Biochemist: The target is a bacterial protein-tyrosine-phosphatase.

Target sequence: MNYRVLLVCMGNICRSPTAEGVLRYFITINNLGDKVEVDSAGTHGYHVGEAPDSRTQRAASVRGYNLSQLRARKVARQDLDYFDLILAMDKSNLDNLQRMATPEQQKRLGLFMDYAKNFDDDEVPDPYYGLGHGFDLVLDMVEDASRGLIEEIKQKLGRS

Starting minibinder sequence: DEERERTLADGIKVLAKRYPKEEILEAVKEFMELIEKYSPEEDDEFDEAFYAVMKRYFPGARFP

Co-folded model of the target and the binder:
């Protein structure tokens, strides 16, 4: 049985493609590539068809993650049935998903940072307009949450 | 209407970080016309028109 995860931010050019690339890496090194599927999308369609932000790609590339083939897309209603777990980068992303979901579909929605072990933050901040070293902070947060999520996925798959 | 107005409000929140209020308000008039133009059954048509207008007024804007 395949387990399917969707990672969601607003435009699908910074936070969620980073999360997709990092989680895919952890899926691969844990030999889960034939059991776990990962994708990303945006709540809004401003950037559909665009590659990730160049600074996002550079920061990820320094850590060995290649995001260059990813292209932005908007969340489709079919995603709410297709994916087993849909994780928003922030509360605004989550609210947008909840408004389009049925009560049954809402059970699959959550915040990505709920899986983090070393951050108390419940949101991945927008790196583009933020202050400081936003792109590296996003990567630190995403790596931590991805490690926690992989452990949860392993437990779920091992208990079947 | 409520969903379409929220889509606009989300975009304005991001635009306000870089664009002056006057430029945003000029575009809002056209967005409000789009919200009124399309029936509830025409969500795909609304989305296509909405993002086309957004690109026309703010071609360099980023919505991360």
């Amino acid at each position: 049985m395949n387990y399917r995860v969707l990672l969601v931010c607003m435009g699908n050019i910074c936070r969620s493609p980073t999360a997709e690339g990092v989680l895919r890496y952890f899926i691969t090194i844990n030999n889960l590539g034939d059991k776990v599927e990962v994708d990303s999308a945006g709540t809004h369609g401003y950037h559909v068809g665009e590659a990730p932000d160049s600074r996002t790609q550079r920061a990820a590339s320094v850590r060995g993650y290649n995001l260059s083939q990813l292209r932005a897309r908007k969340v489709a209603r079919q995603d709410l049935d297709y994916f087993d777990l849909i994780l928003a980068m922030d509360k605004s992303n989550l609210d947008n998903l909840q408004r389009m979901a049925t009560p049954e579909q809402q059970k699959r929605l959550g915040l990505f940072m709920d899986y983090a072990k070393n951050f108390d933050d419940d949101e991945v901040p927008d790196p583009y307009y933020g202050l400081g070293h936003g792109f590296d902070l996003v990567l630190d947060m995403v790596e931590d949450a991805s490690r926690g999520l992989i452990e949860e996925i392993k437990q779920k798959l091992g208990r079947s | 209407d409520e969903e379409r107005e929220r889509t606009l409000a989300d975009g304005i929140k991001v635009l306000a970080k870089r664009y002056p209020k006057e430029e945003i308000l000029e575009a809002v008039k056209e967005f409000m016309e789009l919200i009124e133009k399309y029936s509830p059954e025409e969500d795909d048509e609304f989305d296509e028109a909405f993002y086309a207008v957004m690109k026309r007024y703010f071609p360099g804007a980023r919505f991360p």

Structural biologist: All structures and binding outcomes here are computed predictions, with no experiments behind them.

Biochemist: How does P64->S, at the binder's C-terminus, affect the bound state?

Structural biologist: It is predicted to stabilise it, so this variant becomes the incumbent. Proline lies against the target's C14, D126, Y128 and Y129. Serine sits against target I13 and C14, keeps the backbone hydrogen bond to R15 and adds a hydrogen bond to D126. A small hydroxyl donor seems to suit this site, even though binder K17 loses its salt bridge to that aspartate.

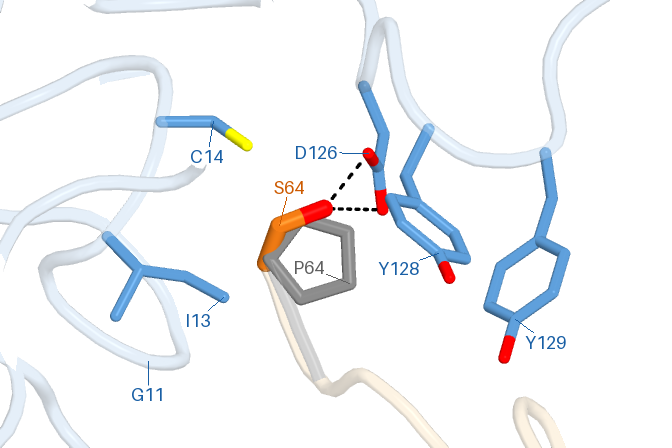
P64->S is shown with the old side chain gray, the new one orange, and target residues including I13, C14 and D126 blue. Here and below, any dashes link polar atoms that lie close in one sampled model; the discussion ignores those that don't recur across predictions.

Biochemist: What does V28->A/E42->D/E48->R do to complex formation?

Structural biologist: Complex formation is predicted to be disfavoured. None of these binder positions holds a steady contact with the target before or after, so the contacts don't explain the loss.

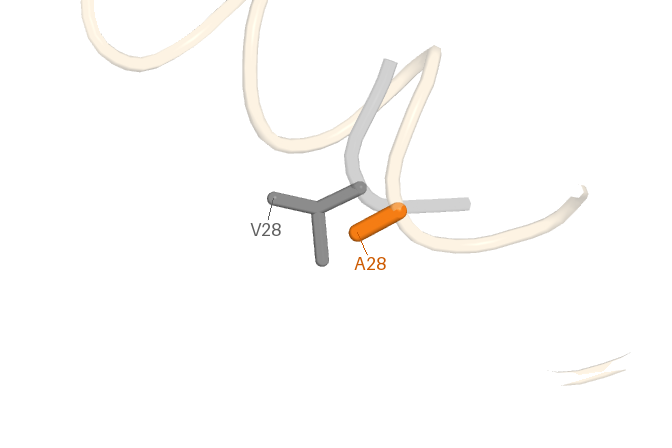
V28->A is shown, with no target residue near enough to draw.

Biochemist: Would A61->V, in the binder's terminal loop, leave binding unaffected?

Structural biologist: No, predicted binding drops sharply. Alanine only grazes target H47, and the valine variant cannot be placed reliably on the target. A branched side chain might disturb the loop in this design, but no contacts are available to confirm that.

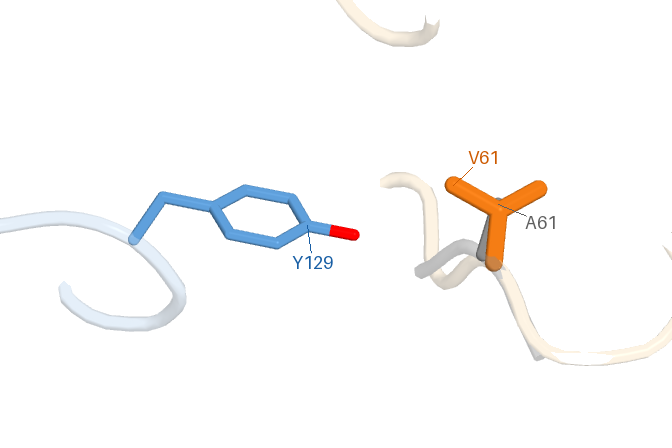
A61->V is shown with target Y129.

Biochemist: Is D10->E/Y57->F/S64->G worse at binding than the incumbent?

Structural biologist: Yes, far worse in the prediction, with no dependable bound arrangement. In the incumbent, D10 on the first helix hydrogen-bonds to target H44 and N96, S64 bonds to target D126, and Y57 has no lasting contact. Lengthening the acid or removing the serine hydroxyl could upset those bonds, but the effects cannot be separated.

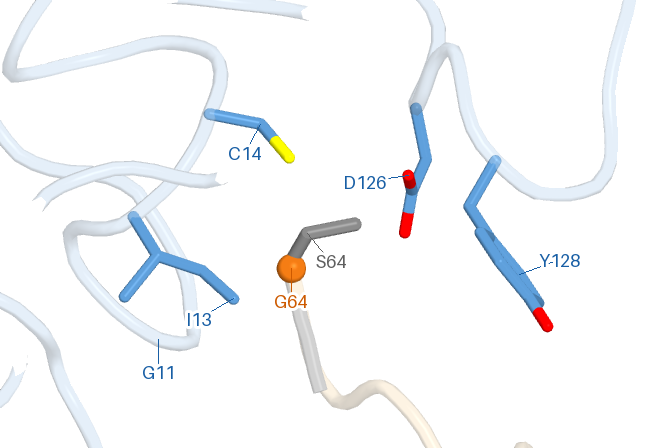
S64->G is shown with target G11, I13, C14, D126 and Y128.

Biochemist: How would you characterise the bound state with V14->Y/Y51->H/R62->F?

Structural biologist: It is predicted to be greatly destabilised, leaving the binder's placement uncertain. Binder V14 normally rests against target M10 and Y129, and binder Y51 against target H44, G45 and Y46. Binder R62 forms salt bridges with target E50 and D53, which phenylalanine cannot do. With all three sites altered together, no single substitution takes the blame.

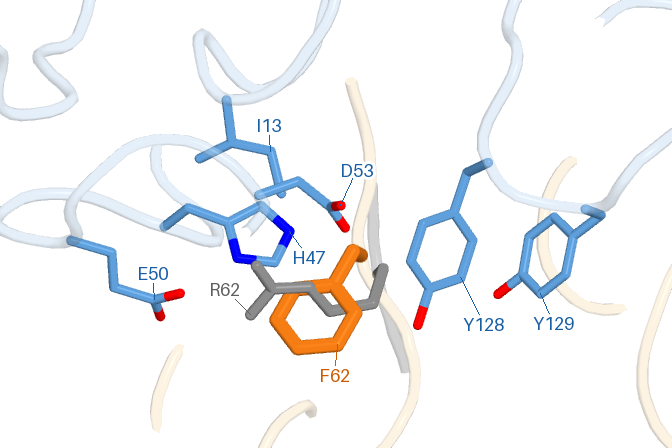
R62->F is shown with target residues including H47, E50, D53 and Y128.

Biochemist: What do you predict for complex formation with T7->V/L34->N/E48->R?

Structural biologist: It is predicted to be strongly favoured, and this is the new incumbent, with S64 retained. On the binder's first helix, T7 only brushes target H44 and Y46, whereas V7 lies against Y46 and bonds to it through the backbone. On the third helix, R48 reaches target V48. Binder N34 makes no steady contact.

Elsewhere, binder E3 gains a salt bridge to target K74, binder G11 a backbone hydrogen bond to target Y46, and binder D47 a bond to the backbone of target G45. Meanwhile, binder D10 lets go of target N96, and binder Y51 loses its contact with target H44 and its bond to G45. A better fit around target Y46 is a plausible cause, though no substitution is isolated.

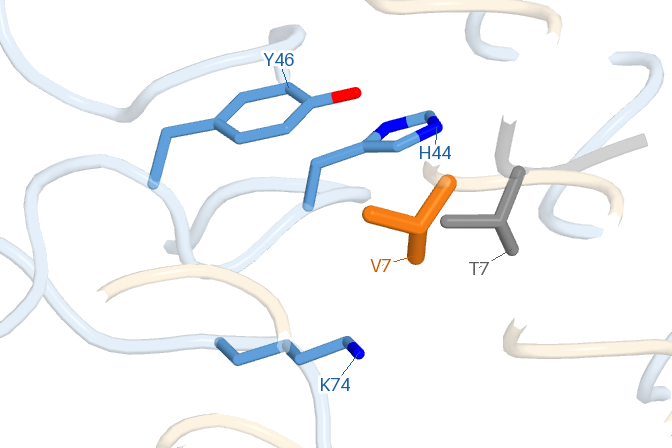
T7->V is shown with target H44, Y46 and K74.

Biochemist: Is binding unchanged by D10->L?

Structural biologist: No, it is expected to fall steeply. Leucine touches target M10 and H44, but cannot make aspartate's hydrogen bond to H44. The salt bridge from binder E3 to target K74 also disappears. Hydrophobic contact appears to be a poor replacement for a polar partner to this histidine.

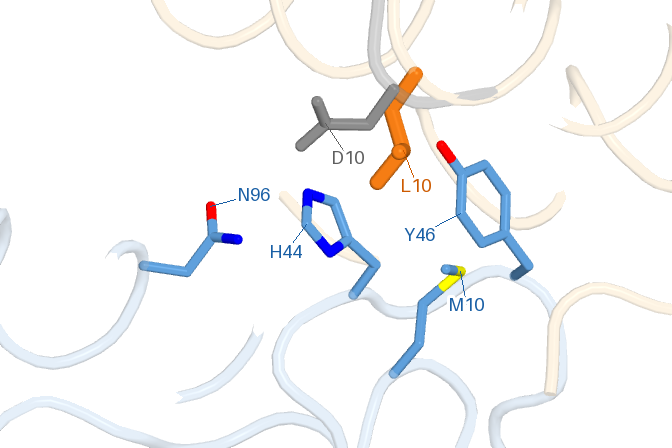
D10->L is shown with target M10, H44, Y46 and N96.

Biochemist: Does V7->D/V14->E/A61->V bind less well than the incumbent?

Structural biologist: Yes, predicted binding is weaker. Binder D7 gains a salt bridge to target K74 but gives up valine's packing against Y46. Binder E14 hydrogen-bonds to target Y129 while bringing its negative charge near D126, and binder V61 hardly meets the target. Lost packing or charge repulsion could outweigh the new polar contacts.

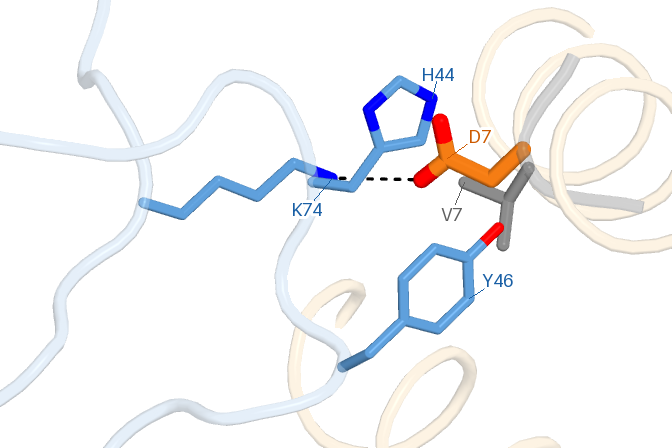
V7->D is shown with target H44, Y46 and K74.

Biochemist: What does A61->V alone do to the bound state of this incumbent?

Structural biologist: Its predicted stability is about the same, so alanine stays. Either residue only skims target Y128 and Y129. Binder R48 leaves target V48, while other contacts appear, including a bond from binder D10 to target N96. The same substitution is very costly in the earlier incumbent, so its effect seems to depend on the rest of the binder.

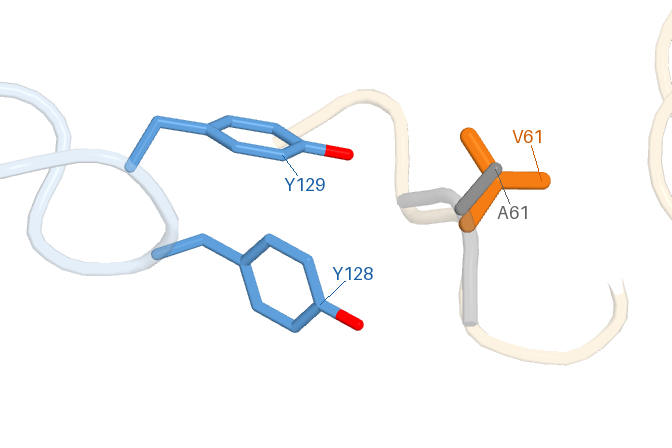
A61->V is shown with target Y128 and Y129.

Biochemist: How does complex formation respond to V14->A?

Structural biologist: It is predicted to be essentially unaffected, and valine is kept. Alanine gives up packing against target M10 and Y129 but makes a backbone hydrogen bond to Y129. Binder R6 and D10 gain bonds to target N96, and binder R18 reaches target Y128. These gains may offset the smaller side chain.

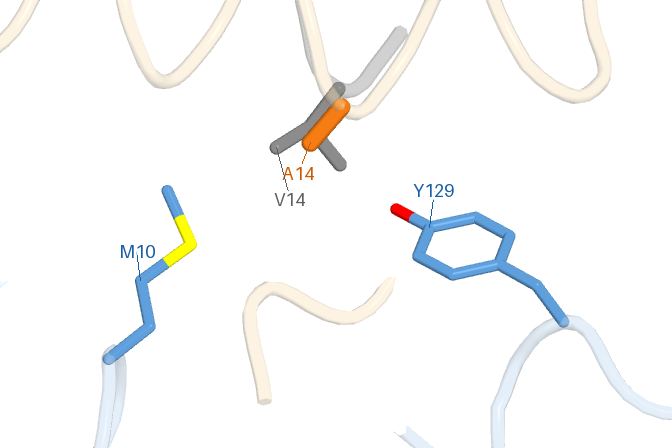
V14->A is shown with target M10 and Y129.

Biochemist: Is it true that F63->H leaves binding as it is?

Structural biologist: No, modelled binding drops. Both rings lie against target Y46, and both residues make backbone hydrogen bonds to target G11 and H47, so the local contacts don't explain it. The more polar histidine may be a poorer packing partner for tyrosine. Binder R6 also shifts from target R99 towards H44 and the like-charged K74.

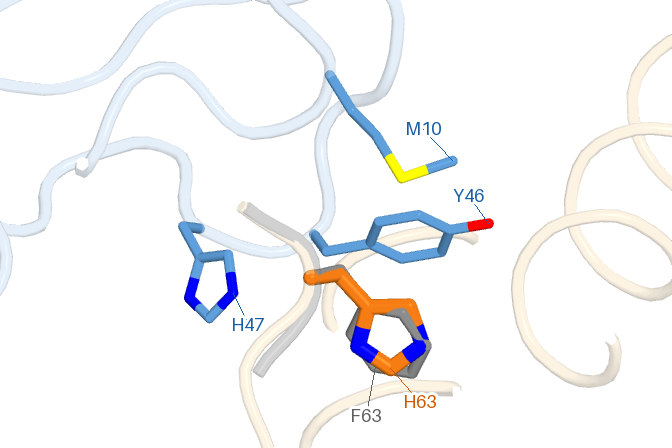
F63->H is shown with target M10, Y46 and H47.

Biochemist: Is the R62->M variant a weaker binder than the incumbent?

Structural biologist: Yes, it is computed to be weaker. Methionine keeps contact with target Y128 and adds I13, but its backbone bonds to target H47 instead of Y129. Next door, binder F63 loses its backbone bond to target G11, and binder S64 trades its bond to target R15 for one to that glycine. Arginine may help hold the whole loop in register.

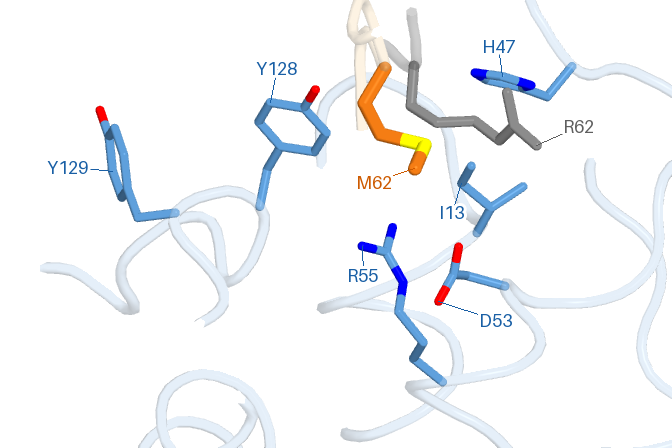
R62->M is shown with target residues including I13, H47, Y128 and Y129.

Biochemist: What is the impact of Y51->S on the bound state?

Structural biologist: The bound state is predicted to be about as stable, so the incumbent stands. On the binder's third helix, tyrosine leans on target Y46 and H47. Serine still touches Y46 and hydrogen-bonds to its backbone. Binder K55 also engages target H47 and E50, and binder R62 pairs with target D53, perhaps compensating for the missing ring.

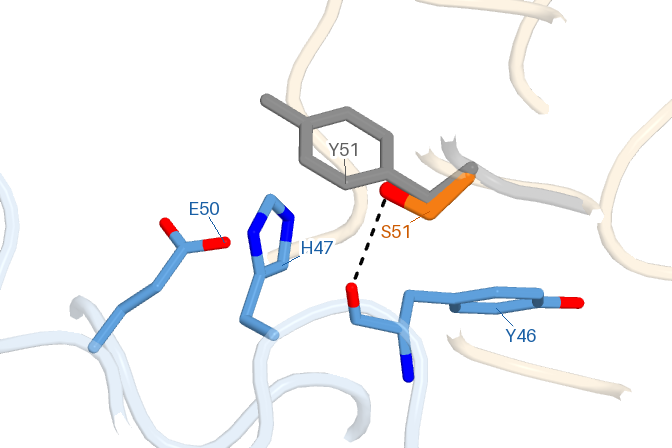
Y51->S is shown with target Y46, H47 and E50.

Biochemist: What should E3->R/K17->R/F50->Y do to complex formation?

Structural biologist: It is predicted to be heavily disfavoured. Binder R3 puts a positive charge beside target K74, which loses its salt bridges from both E3 and D47 of the binder. Binder Y50 scarcely reaches target Y46, where phenylalanine sits against it, and binder G11 loses its bond to that tyrosine. Binder R17 keeps lysine's contact with target Y129. Charge reversal and looser packing are both plausible causes.

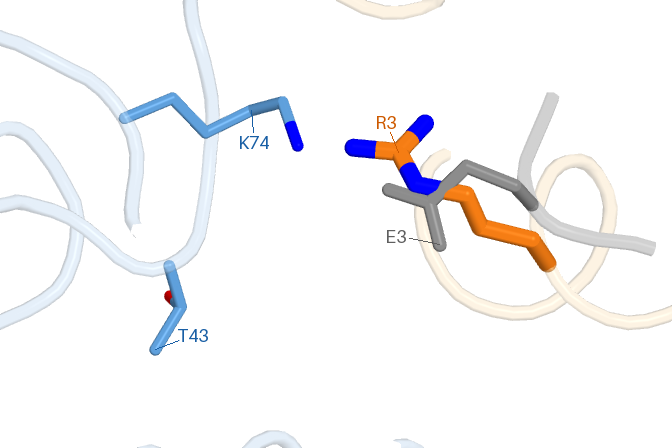
E3->R is shown with target T43 and K74.

Biochemist: Would binding stay the same with R48->K/R62->D/F63->T?

Structural biologist: No, a large drop is predicted. Binder K48 only brushes target V48, and binder D62 puts an acid near target D126. Binder T63 still touches target Y46 and adds a bond to H47, but lacks an aromatic ring. Binder S64 also loses its backbone bond to target R15. The loop substitutions are the likelier causes, since other variants lose the V48 contact without clear cost.

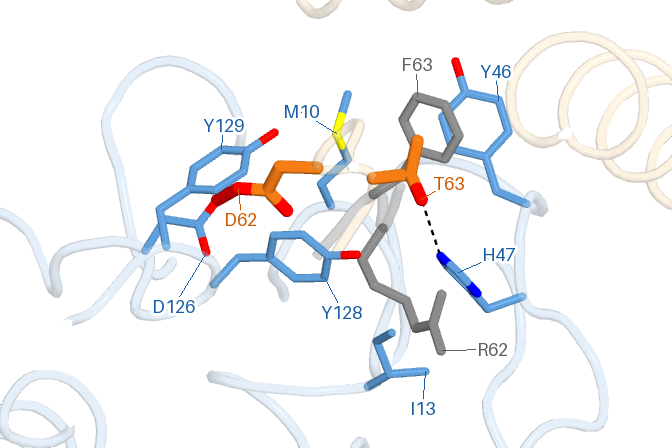
R62->D/F63->T is shown with target residues including Y46, H47, D126 and Y128.

Biochemist: Is S64->K worse at binding than the incumbent?

Structural biologist: Yes, it is predicted to be worse. Lysine replaces serine's hydrogen bond to target D126 with a salt bridge and keeps the backbone bond to R15. However, it loses contact with target I13 and approaches the positively charged R55. Repulsion or extra bulk may cost more than the salt bridge returns.

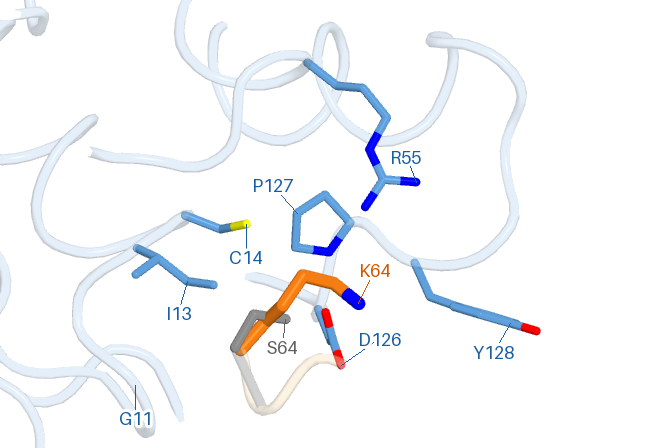
S64->K is shown with target residues including C14, R55, D126 and P127.

Biochemist: How does the bound state fare with V14->A/D47->N/S64->M?

Structural biologist: It is predicted to be destabilised. Binder A14 only grazes target Y129, though that substitution alone is tolerated. Binder N47 keeps its contacts with target G45 and Y46 but loses the salt bridge to K74. Binder M64 reaches target D53, Y128 and F135 while giving up the bond to D126. Either lost polar interaction could account for the decline.

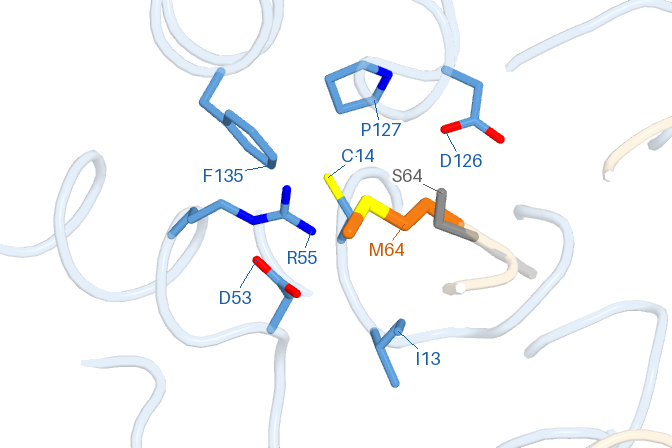
S64->M is shown with target residues including I13, C14, D53, D126 and F135.

Biochemist: Which design is best overall?

Structural biologist: The incumbent carrying T7->V/L34->N/E48->R/P64->S, which is predicted to bind far better than the starting design.

Final sequence: DEERERVLADGIKVLAKRYPKEEILEAVKEFMENIEKYSPEEDDEFDRAFYAVMKRYFPGARFS

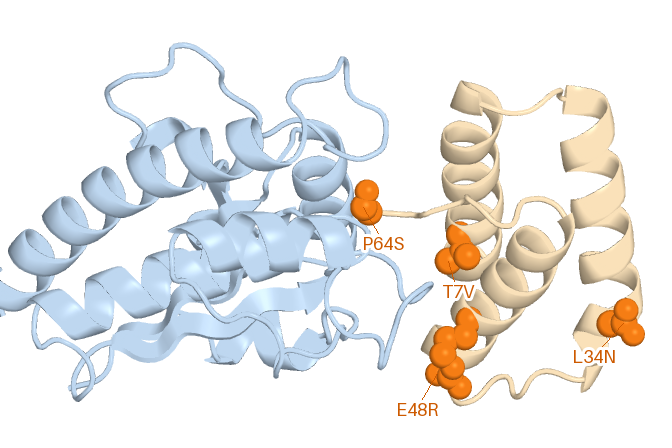
The final complex is shown with the target pale blue, the binder pale orange, and side chains that differ from the start as orange spheres.

Biochemist: What does this target want from a binder?

Structural biologist: The predictions favour hydrophobic side chains around target Y46, supplied by binder V7, F50 and F63, although only F63 is examined alone. They also favour acids nearby: binder D10 for target H44, and binder E3 and D47 for target K74, with the evidence for that pair coming from combined substitutions. In the binder's terminal loop, they prefer arginine at 62, against target Y128, and a small hydrogen-bond donor at 64, where serine meets target D126 while its backbone holds R15.

Binder positions 14 and 51 tolerate smaller residues, whereas tolerance of valine at 61 depends on the background. The predictions argue against leucine at 10, histidine at 63, methionine at 62 and long side chains at 64. They also suggest avoiding new positive charges beside target K74 or R55, and acids beside target D126. Added contacts are not enough to improve predicted binding, especially when they displace the polar bonds that appear to position the binder.